The target is ClpS from Actinomycetes, an adapter protein that delivers substrates to the ATP-dependent Clp protease. The site considered here spans helices, strands and loops, and mixes aromatic side chains with polar and charged ones.

Target sequence: MTTPVATEQTQVEPAGAEVGAEDSPWQTVVWNDPVNLMSYVTYVFQKLFGYSRDHATKLMLDVHHKGRATVSSGSREKVEADVTRLHAAGLWATMEKA

The binder is an antibody Fv, made of heavy chain (HC) and light chain (LC) variable domains.

Starting design: VH: DVQLQESGPSLVKPSQTLSLTCSVTGDSIKSNSWSWIRKFPGNRLEYMGYVEYDGSTNYNPSLKSRISITRDTSKNQYYLDLNSVTTEDTATYYCANHMMVYWGQGTLVTVSA VL: DIVLTQSPATLSVTPGNSVSLSCRASQSILTSLHWYQQKSHESPRLLIKYVSNLMSGIPSRFSGSGSGTDFTLSINSVETEDFGMYFCQQFTGSSATFGGGTKLEIK

All structures and binding outcomes here come from computer prediction, not measurement. Numbering is sequential along each chain shown, rather than by an antibody scheme. Binder residues carry HC or LC, and residues without a prefix belong to the target.

## Mutant 1

HC Y102 rests against P34, and LC T31 hydrogen-bonds to H87. What do HC Y102R and LC T31N do together?

Result: Predicted affinity is about the same, so the starting design remains the running best. Both new residues keep those contacts. LC F91 gains contact with W31 and T94 while LC K49 loses its salt bridge to D33, changes that may offset each other.

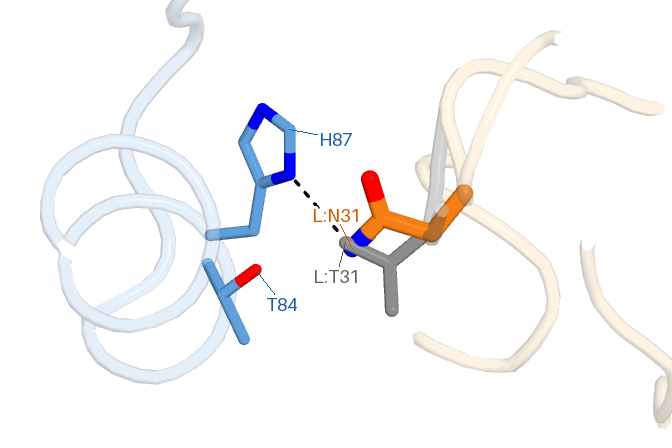
LC T31N beside T84 and H87, with the old side chain gray, the new one orange and target residues blue. Here and below, any dashes link polar atoms that lie close in one sampled model; the text goes by what most predictions agree on, which may be fewer bonds.

## Mutant 2

HC S31 touches H65 and shares a backbone hydrogen bond with G67. How does HC S31V fare?

Result: Binding is predicted to change little, and the replacement is dropped. Valine only brushes H64 and H65 and the backbone bond disappears, suggesting that the serine's contacts contribute little.

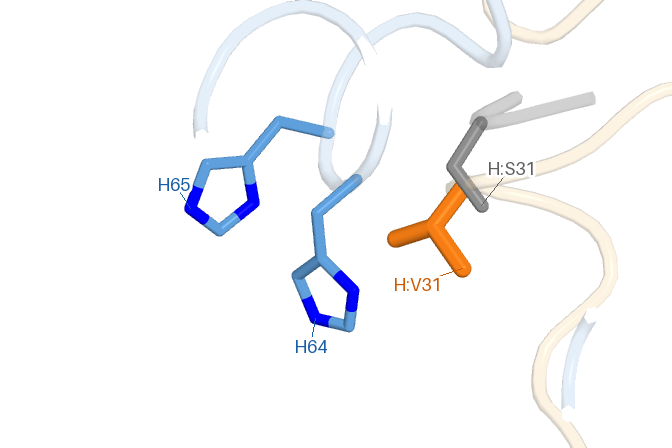
HC S31V near H64 and H65.

## Mutant 3

HC M99 lies against W31 and W92, while LC F91 only grazes T94. What follows from HC M99P and LC F91W, one in each CDR3 loop?

Result: The pair is predicted to strengthen binding and becomes the running best. Proline keeps both tryptophan contacts, LC W91 lies against W31 and T94, and HC Y50 now reaches W31. A stiffer loop and a broader ring may both suit this aromatic patch, but this mutant cannot separate them.

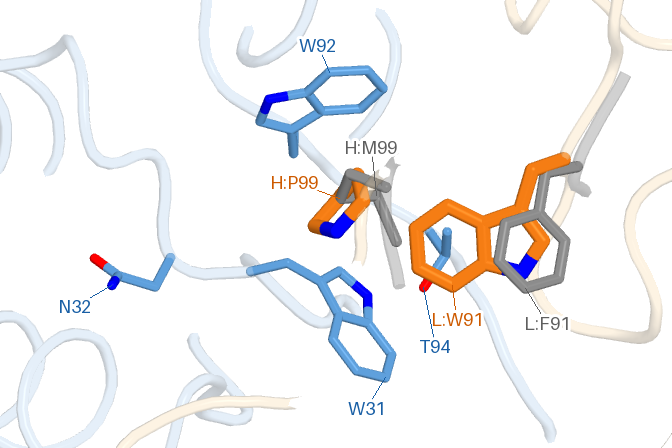
HC M99P and LC F91W among W31, N32, W92 and T94.

## Mutant 4

HC S31 contacts H65 and G67, and HC P99 contacts W31 and W92. What if HC S31V is combined with the reversion HC P99M?

Result: Predicted affinity falls, and neither is kept. Valine retains the G67 backbone bond without the H65 contact, and methionine still meets both tryptophans. Since HC S31V alone is neutral in the starting design, the likelier cause is losing proline's restraint on the loop.

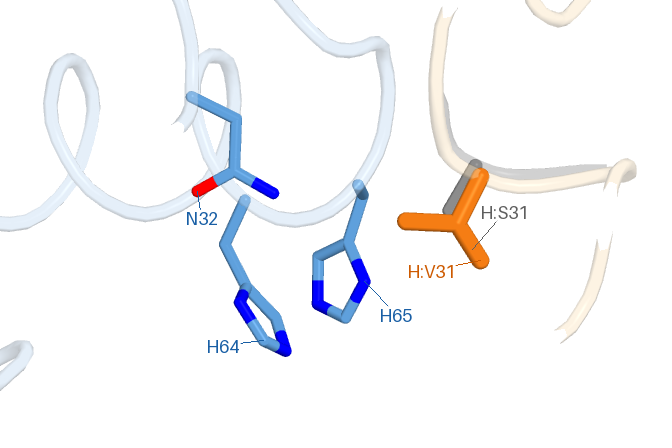
HC S31V with N32, H64 and H65.

## Mutant 5

HC E52 in CDR-H2 forms a salt bridge with R68, and HC N97 just reaches P34. What is the effect of HC E52Y with HC N97V?

Result: This mutant is expected to reduce affinity and is set aside. The binder shifts on the target, with tyrosine touching W31 and R68 and hydrogen-bonding to the latter. Valine's contact with P34 is marginal. A neutral hydrogen bond may be a poor substitute for a charge pair, though valine could share the blame.

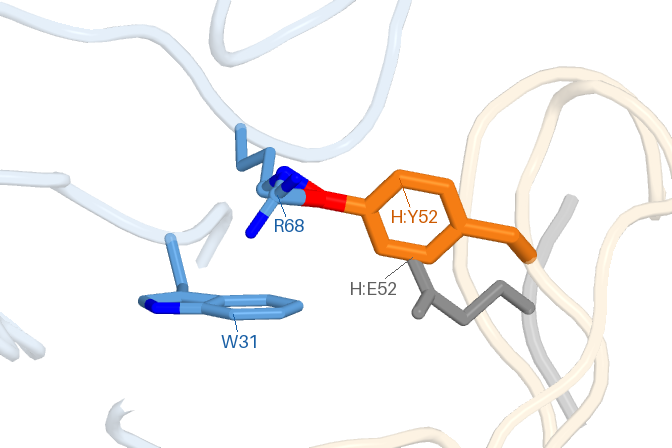
HC E52Y beside W31 and R68.

## Mutant 6

HC P99 in CDR-H3 sits against W31 and W92. What happens with HC P99G?

Result: Predicted affinity falls steeply, so proline stays. The mutant cannot be placed reliably on the target, leaving no contacts to interpret. Glycine removes the nonpolar side chain and loosens the backbone, either of which could undermine the fit against the tryptophans.

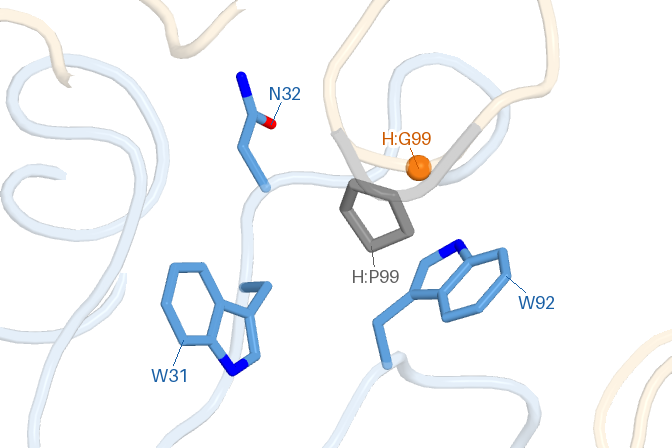
HC P99G with W31, N32 and W92.

## Mutant 7

LC Y50 in CDR-L2 contacts H87 and W92 and hydrogen-bonds to the A93 backbone. What does LC Y50V do?

Result: It is predicted to strengthen binding greatly and becomes the running best. Valine keeps only the H87 contact, but LC T31 adds packing and a backbone hydrogen bond with H87, and LC H34 bonds to W92. LC K49 loses its packing against G90, and LC N53 its bond to H87. The tyrosine, for all its contacts, probably keeps its neighbors from settling against the target.

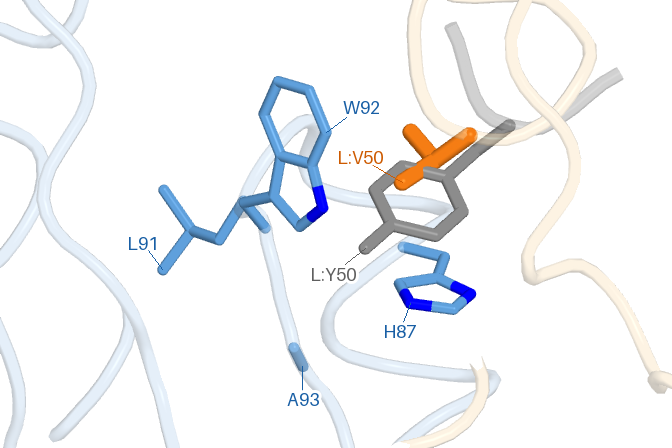
LC Y50V among H87, L91, W92 and A93.

## Mutant 8

LC W91 lies against W31 and T94. How does the reversion LC W91F compare?

Result: Expected affinity is roughly unchanged, and tryptophan is retained. Phenylalanine reaches W31, W92 and T94. HC N32 gains a backbone bond to H65, while the bonds from LC H34 to W92 and LC T92 to M95 go, as does HC Y50's contact with W31. Either ring seems adequate, which again points to proline in mutant 3.

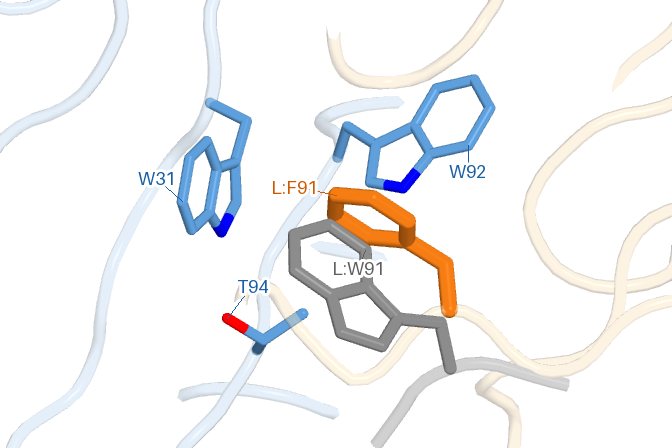
LC W91F beside W31, W92 and T94.

## Mutant 9

HC N32 hydrogen-bonds to the target's N32 and touches G67, while HC P99 meets W31 and W92. What comes of HC N32D with HC P99Q?

Result: The combination is predicted to weaken binding sharply and is discarded. Aspartate only skims the former partners. Glutamine bonds to the target's N32 backbone and keeps W92 but loses W31. Both the added charge and a polar group beside the tryptophans could be costly.

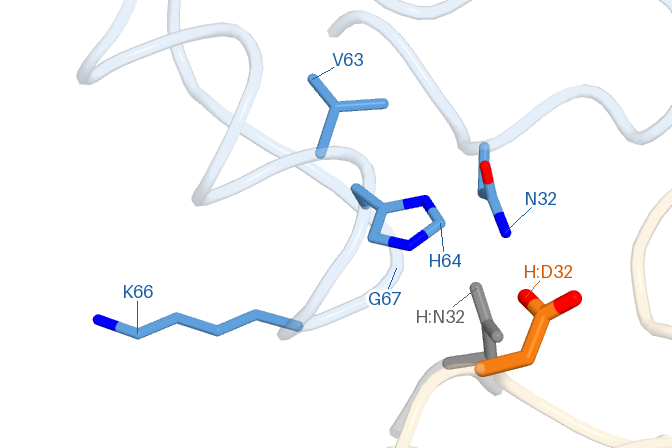
HC N32D near the target's N32, V63, H64, K66 and G67.

## Mutant 10

LC S32 in CDR-L1 makes only glancing contact with H87 and A93. What does LC S32P change?

Result: Predicted affinity falls a long way, and the running best stands. Proline presses against H87, W92 and T94, but the backbone bonds from LC T31 to H87 and LC T92 to M95 are lost. Its rigid ring probably distorts the loop or crowds a tight space.

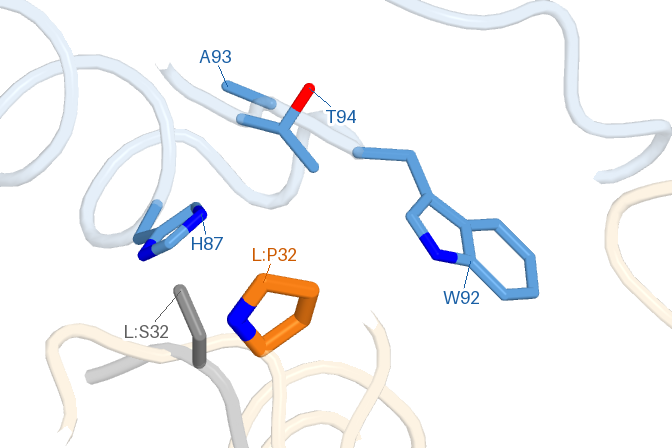
LC S32P among H87, W92, A93 and T94.

## Mutant 11

LC S32 brushes H87 and A93, LC V50 rests on H87, and LC A96 has no lasting target contact. How do LC S32G, LC V50N and LC A96T fare together?

Result: They are expected to enhance affinity, and all three enter the running best. Asparagine stays against H87 and hydrogen-bonds to the backbones of H87 and L91. Glycine only grazes H87, threonine finds no steady partner, and LC T92 gains packing against M95. The new bonds plausibly outweigh the lost one from LC H34 to W92, but no replacement can be credited alone.

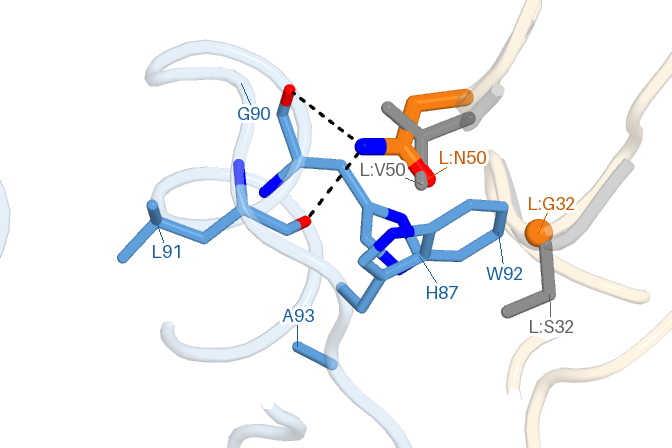
LC V50N and LC S32G with H87, G90, L91, W92 and A93.

## Mutant 12

LC T31 holds H87 through packing and hydrogen bonds, and LC T92 pairs backbone to backbone with M95. What about LC T31V with LC T92D?

Result: This pair is expected to reduce affinity greatly and is not kept. Valine touches T94 instead of H87, and aspartate hardly reaches T94 or M95. Although LC N50 adds a bond to H87, losing both threonine anchors probably matters more.

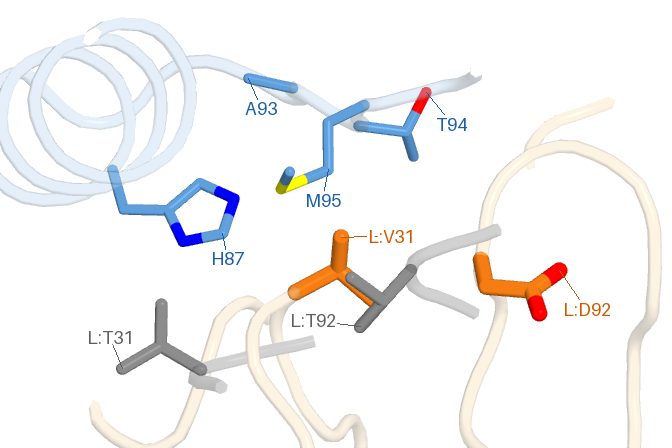
LC T31V and LC T92D near H87, A93, T94 and M95, with the old binder laid onto the new pose.

## Mutant 13

HC Y53 leans on K66, and LC N50 bonds to the H87 and L91 backbones. What do HC Y53L and LC N50S bring?

Result: Predicted affinity holds about level, so the running best is unchanged. Leucine contacts K66 and G67, while serine touches H87 without the backbone bonds. Modest size may matter more at LC 50 than those bonds, unless the leucine masks a loss.

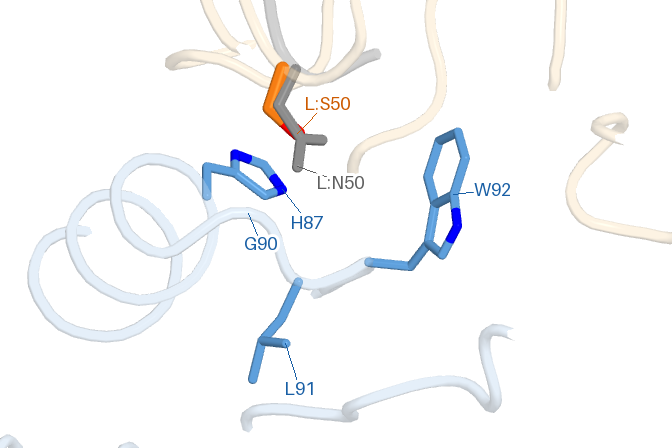
LC N50S beside H87, G90, L91 and W92.

## Mutant 14

The framework residue LC K49 forms a salt bridge with D33, bonds to the G90 backbone and touches G90 and W92. What happens with LC K49Y?

Result: Little change in binding is predicted, and lysine stays. Tyrosine keeps the packing but neither polar interaction. The salt bridge may be worth little, or gains elsewhere, such as LC M55 meeting V35, may compensate.

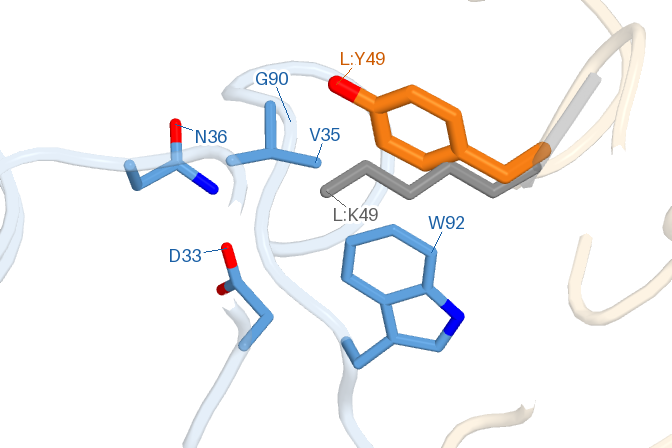
LC K49Y among D33, V35, N36, G90 and W92.

## Mutant 15

HC E52 pairs with R68, LC W91 contacts W31, W92 and T94, and LC T92 bonds to the M95 backbone. What follows from HC E52D, LC W91A and LC T92Q?

Result: Together they are predicted to weaken binding severely, and none is kept. Aspartate preserves the salt bridge, but alanine only grazes T94, and glutamine touches M95 without the backbone bond. Removing the ring beside the target's tryptophans is a likely cause, though it is not tested alone.

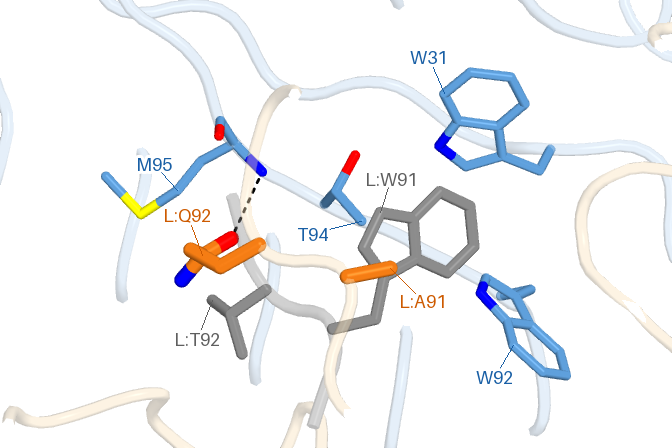
LC W91A and LC T92Q with W31, W92, T94 and M95.

## Mutant 16

HC N32 bonds to the target's N32, HC Y53 touches K66, and LC N50 bonds to H87 and L91. How do HC N32G, HC Y53S and LC N50Y perform?

Result: Predicted affinity falls sharply, and the running best stands. Glycine loses the bond to the target's N32, while serine bonds to the K66 backbone. Tyrosine regains its original contacts as LC T31 and LC T92 lose their backbone bonds. This fits the crowding inferred from mutant 7, although the HC replacements may contribute.

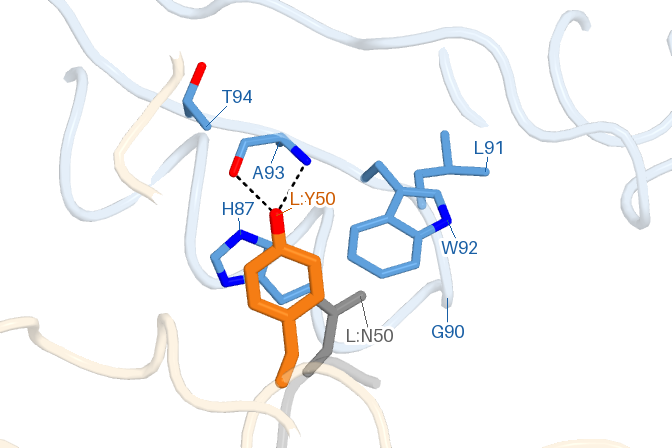
LC N50Y among H87, G90, L91, W92, A93 and T94.

## Mutant 17

LC S94 in CDR-L3 just reaches M95. What does LC S94W do?

Result: Affinity is expected to stay about the same, and serine is retained. Tryptophan also only brushes M95, so this position probably lies too near the rim for extra bulk to matter.

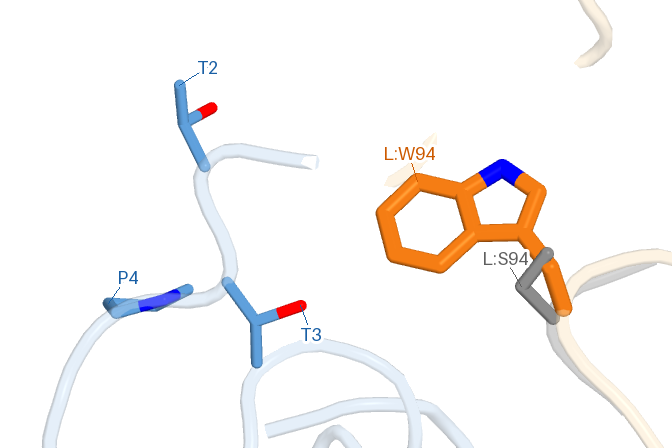
LC S94W with T2, T3 and P4.

## Mutant 18

HC Y50 touches W31, HC Y53 touches K66, and LC T31 hydrogen-bonds to H87. What is the effect of HC Y50A, HC Y53R and LC T31D?

Result: The set is expected to reduce affinity steeply and is dropped. Alanine loses W31, and aspartate keeps the backbone bond to H87 but not the side-chain one. Arginine bonds to the H65 and K66 backbones, while HC E52 loses its salt bridge and HC N32 its hydrogen bond. These scattered losses probably outweigh the gains, with no single cause identifiable.

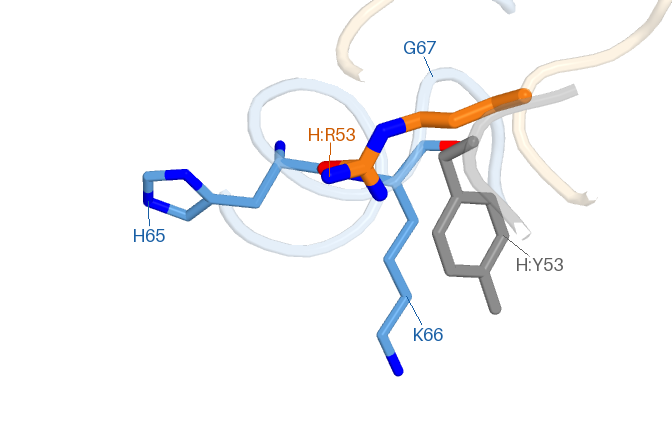
HC Y53R beside H65, K66 and G67.

## What the predictions favor

The best design overall is mutant 11, predicted to bind far more strongly than the start, with a confidently modelled interface. It carries HC M99P, LC S32G, LC Y50N, LC F91W and LC A96T.

Final design: VH: DVQLQESGPSLVKPSQTLSLTCSVTGDSIKSNSWSWIRKFPGNRLEYMGYVEYDGSTNYNPSLKSRISITRDTSKNQYYLDLNSVTTEDTATYYCANHPMVYWGQGTLVTVSA VL: DIVLTQSPATLSVTPGNSVSLSCRASQSILTGLHWYQQKSHESPRLLIKNVSNLMSGIPSRFSGSGSGTDFTLSINSVETEDFGMYFCQQWTGSSTTFGGGTKLEIK

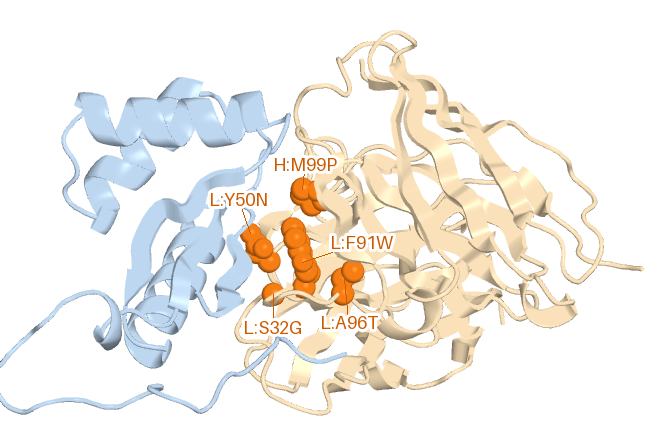
The final complex, with the target pale blue, the binder pale orange and side chains that differ from the start as orange spheres.

The predictions favor covering W31 and W92 with nonpolar and aromatic surface. Proline suits HC 99, and either tryptophan or phenylalanine suits LC 91, with HC Y50, HC H98, HC V101, LC H34 and LC L46 completing the patch.

Near H87 they favor compact residues: valine, asparagine or possibly serine at LC 50, and glycine or serine at LC 32. Threonines at LC 31 and LC 92 supply hydrogen bonds to H87 and M95, while HC N32 bonds to the target's N32 and HC E52 pairs with R68. These polar anchors appear worth keeping, though the evidence comes from combined replacements. HC 31, LC 49 and LC 94 each tolerate the single replacement tried.

The clearest things to avoid are tyrosine at LC 50, proline at LC 32 and glycine at HC 99, and removing the ring at LC 91 is also suspect. Extra contacts from one side chain do not ensure higher predicted affinity, particularly near H87, where the favored residues seem to leave their neighbors room to form hydrogen bonds.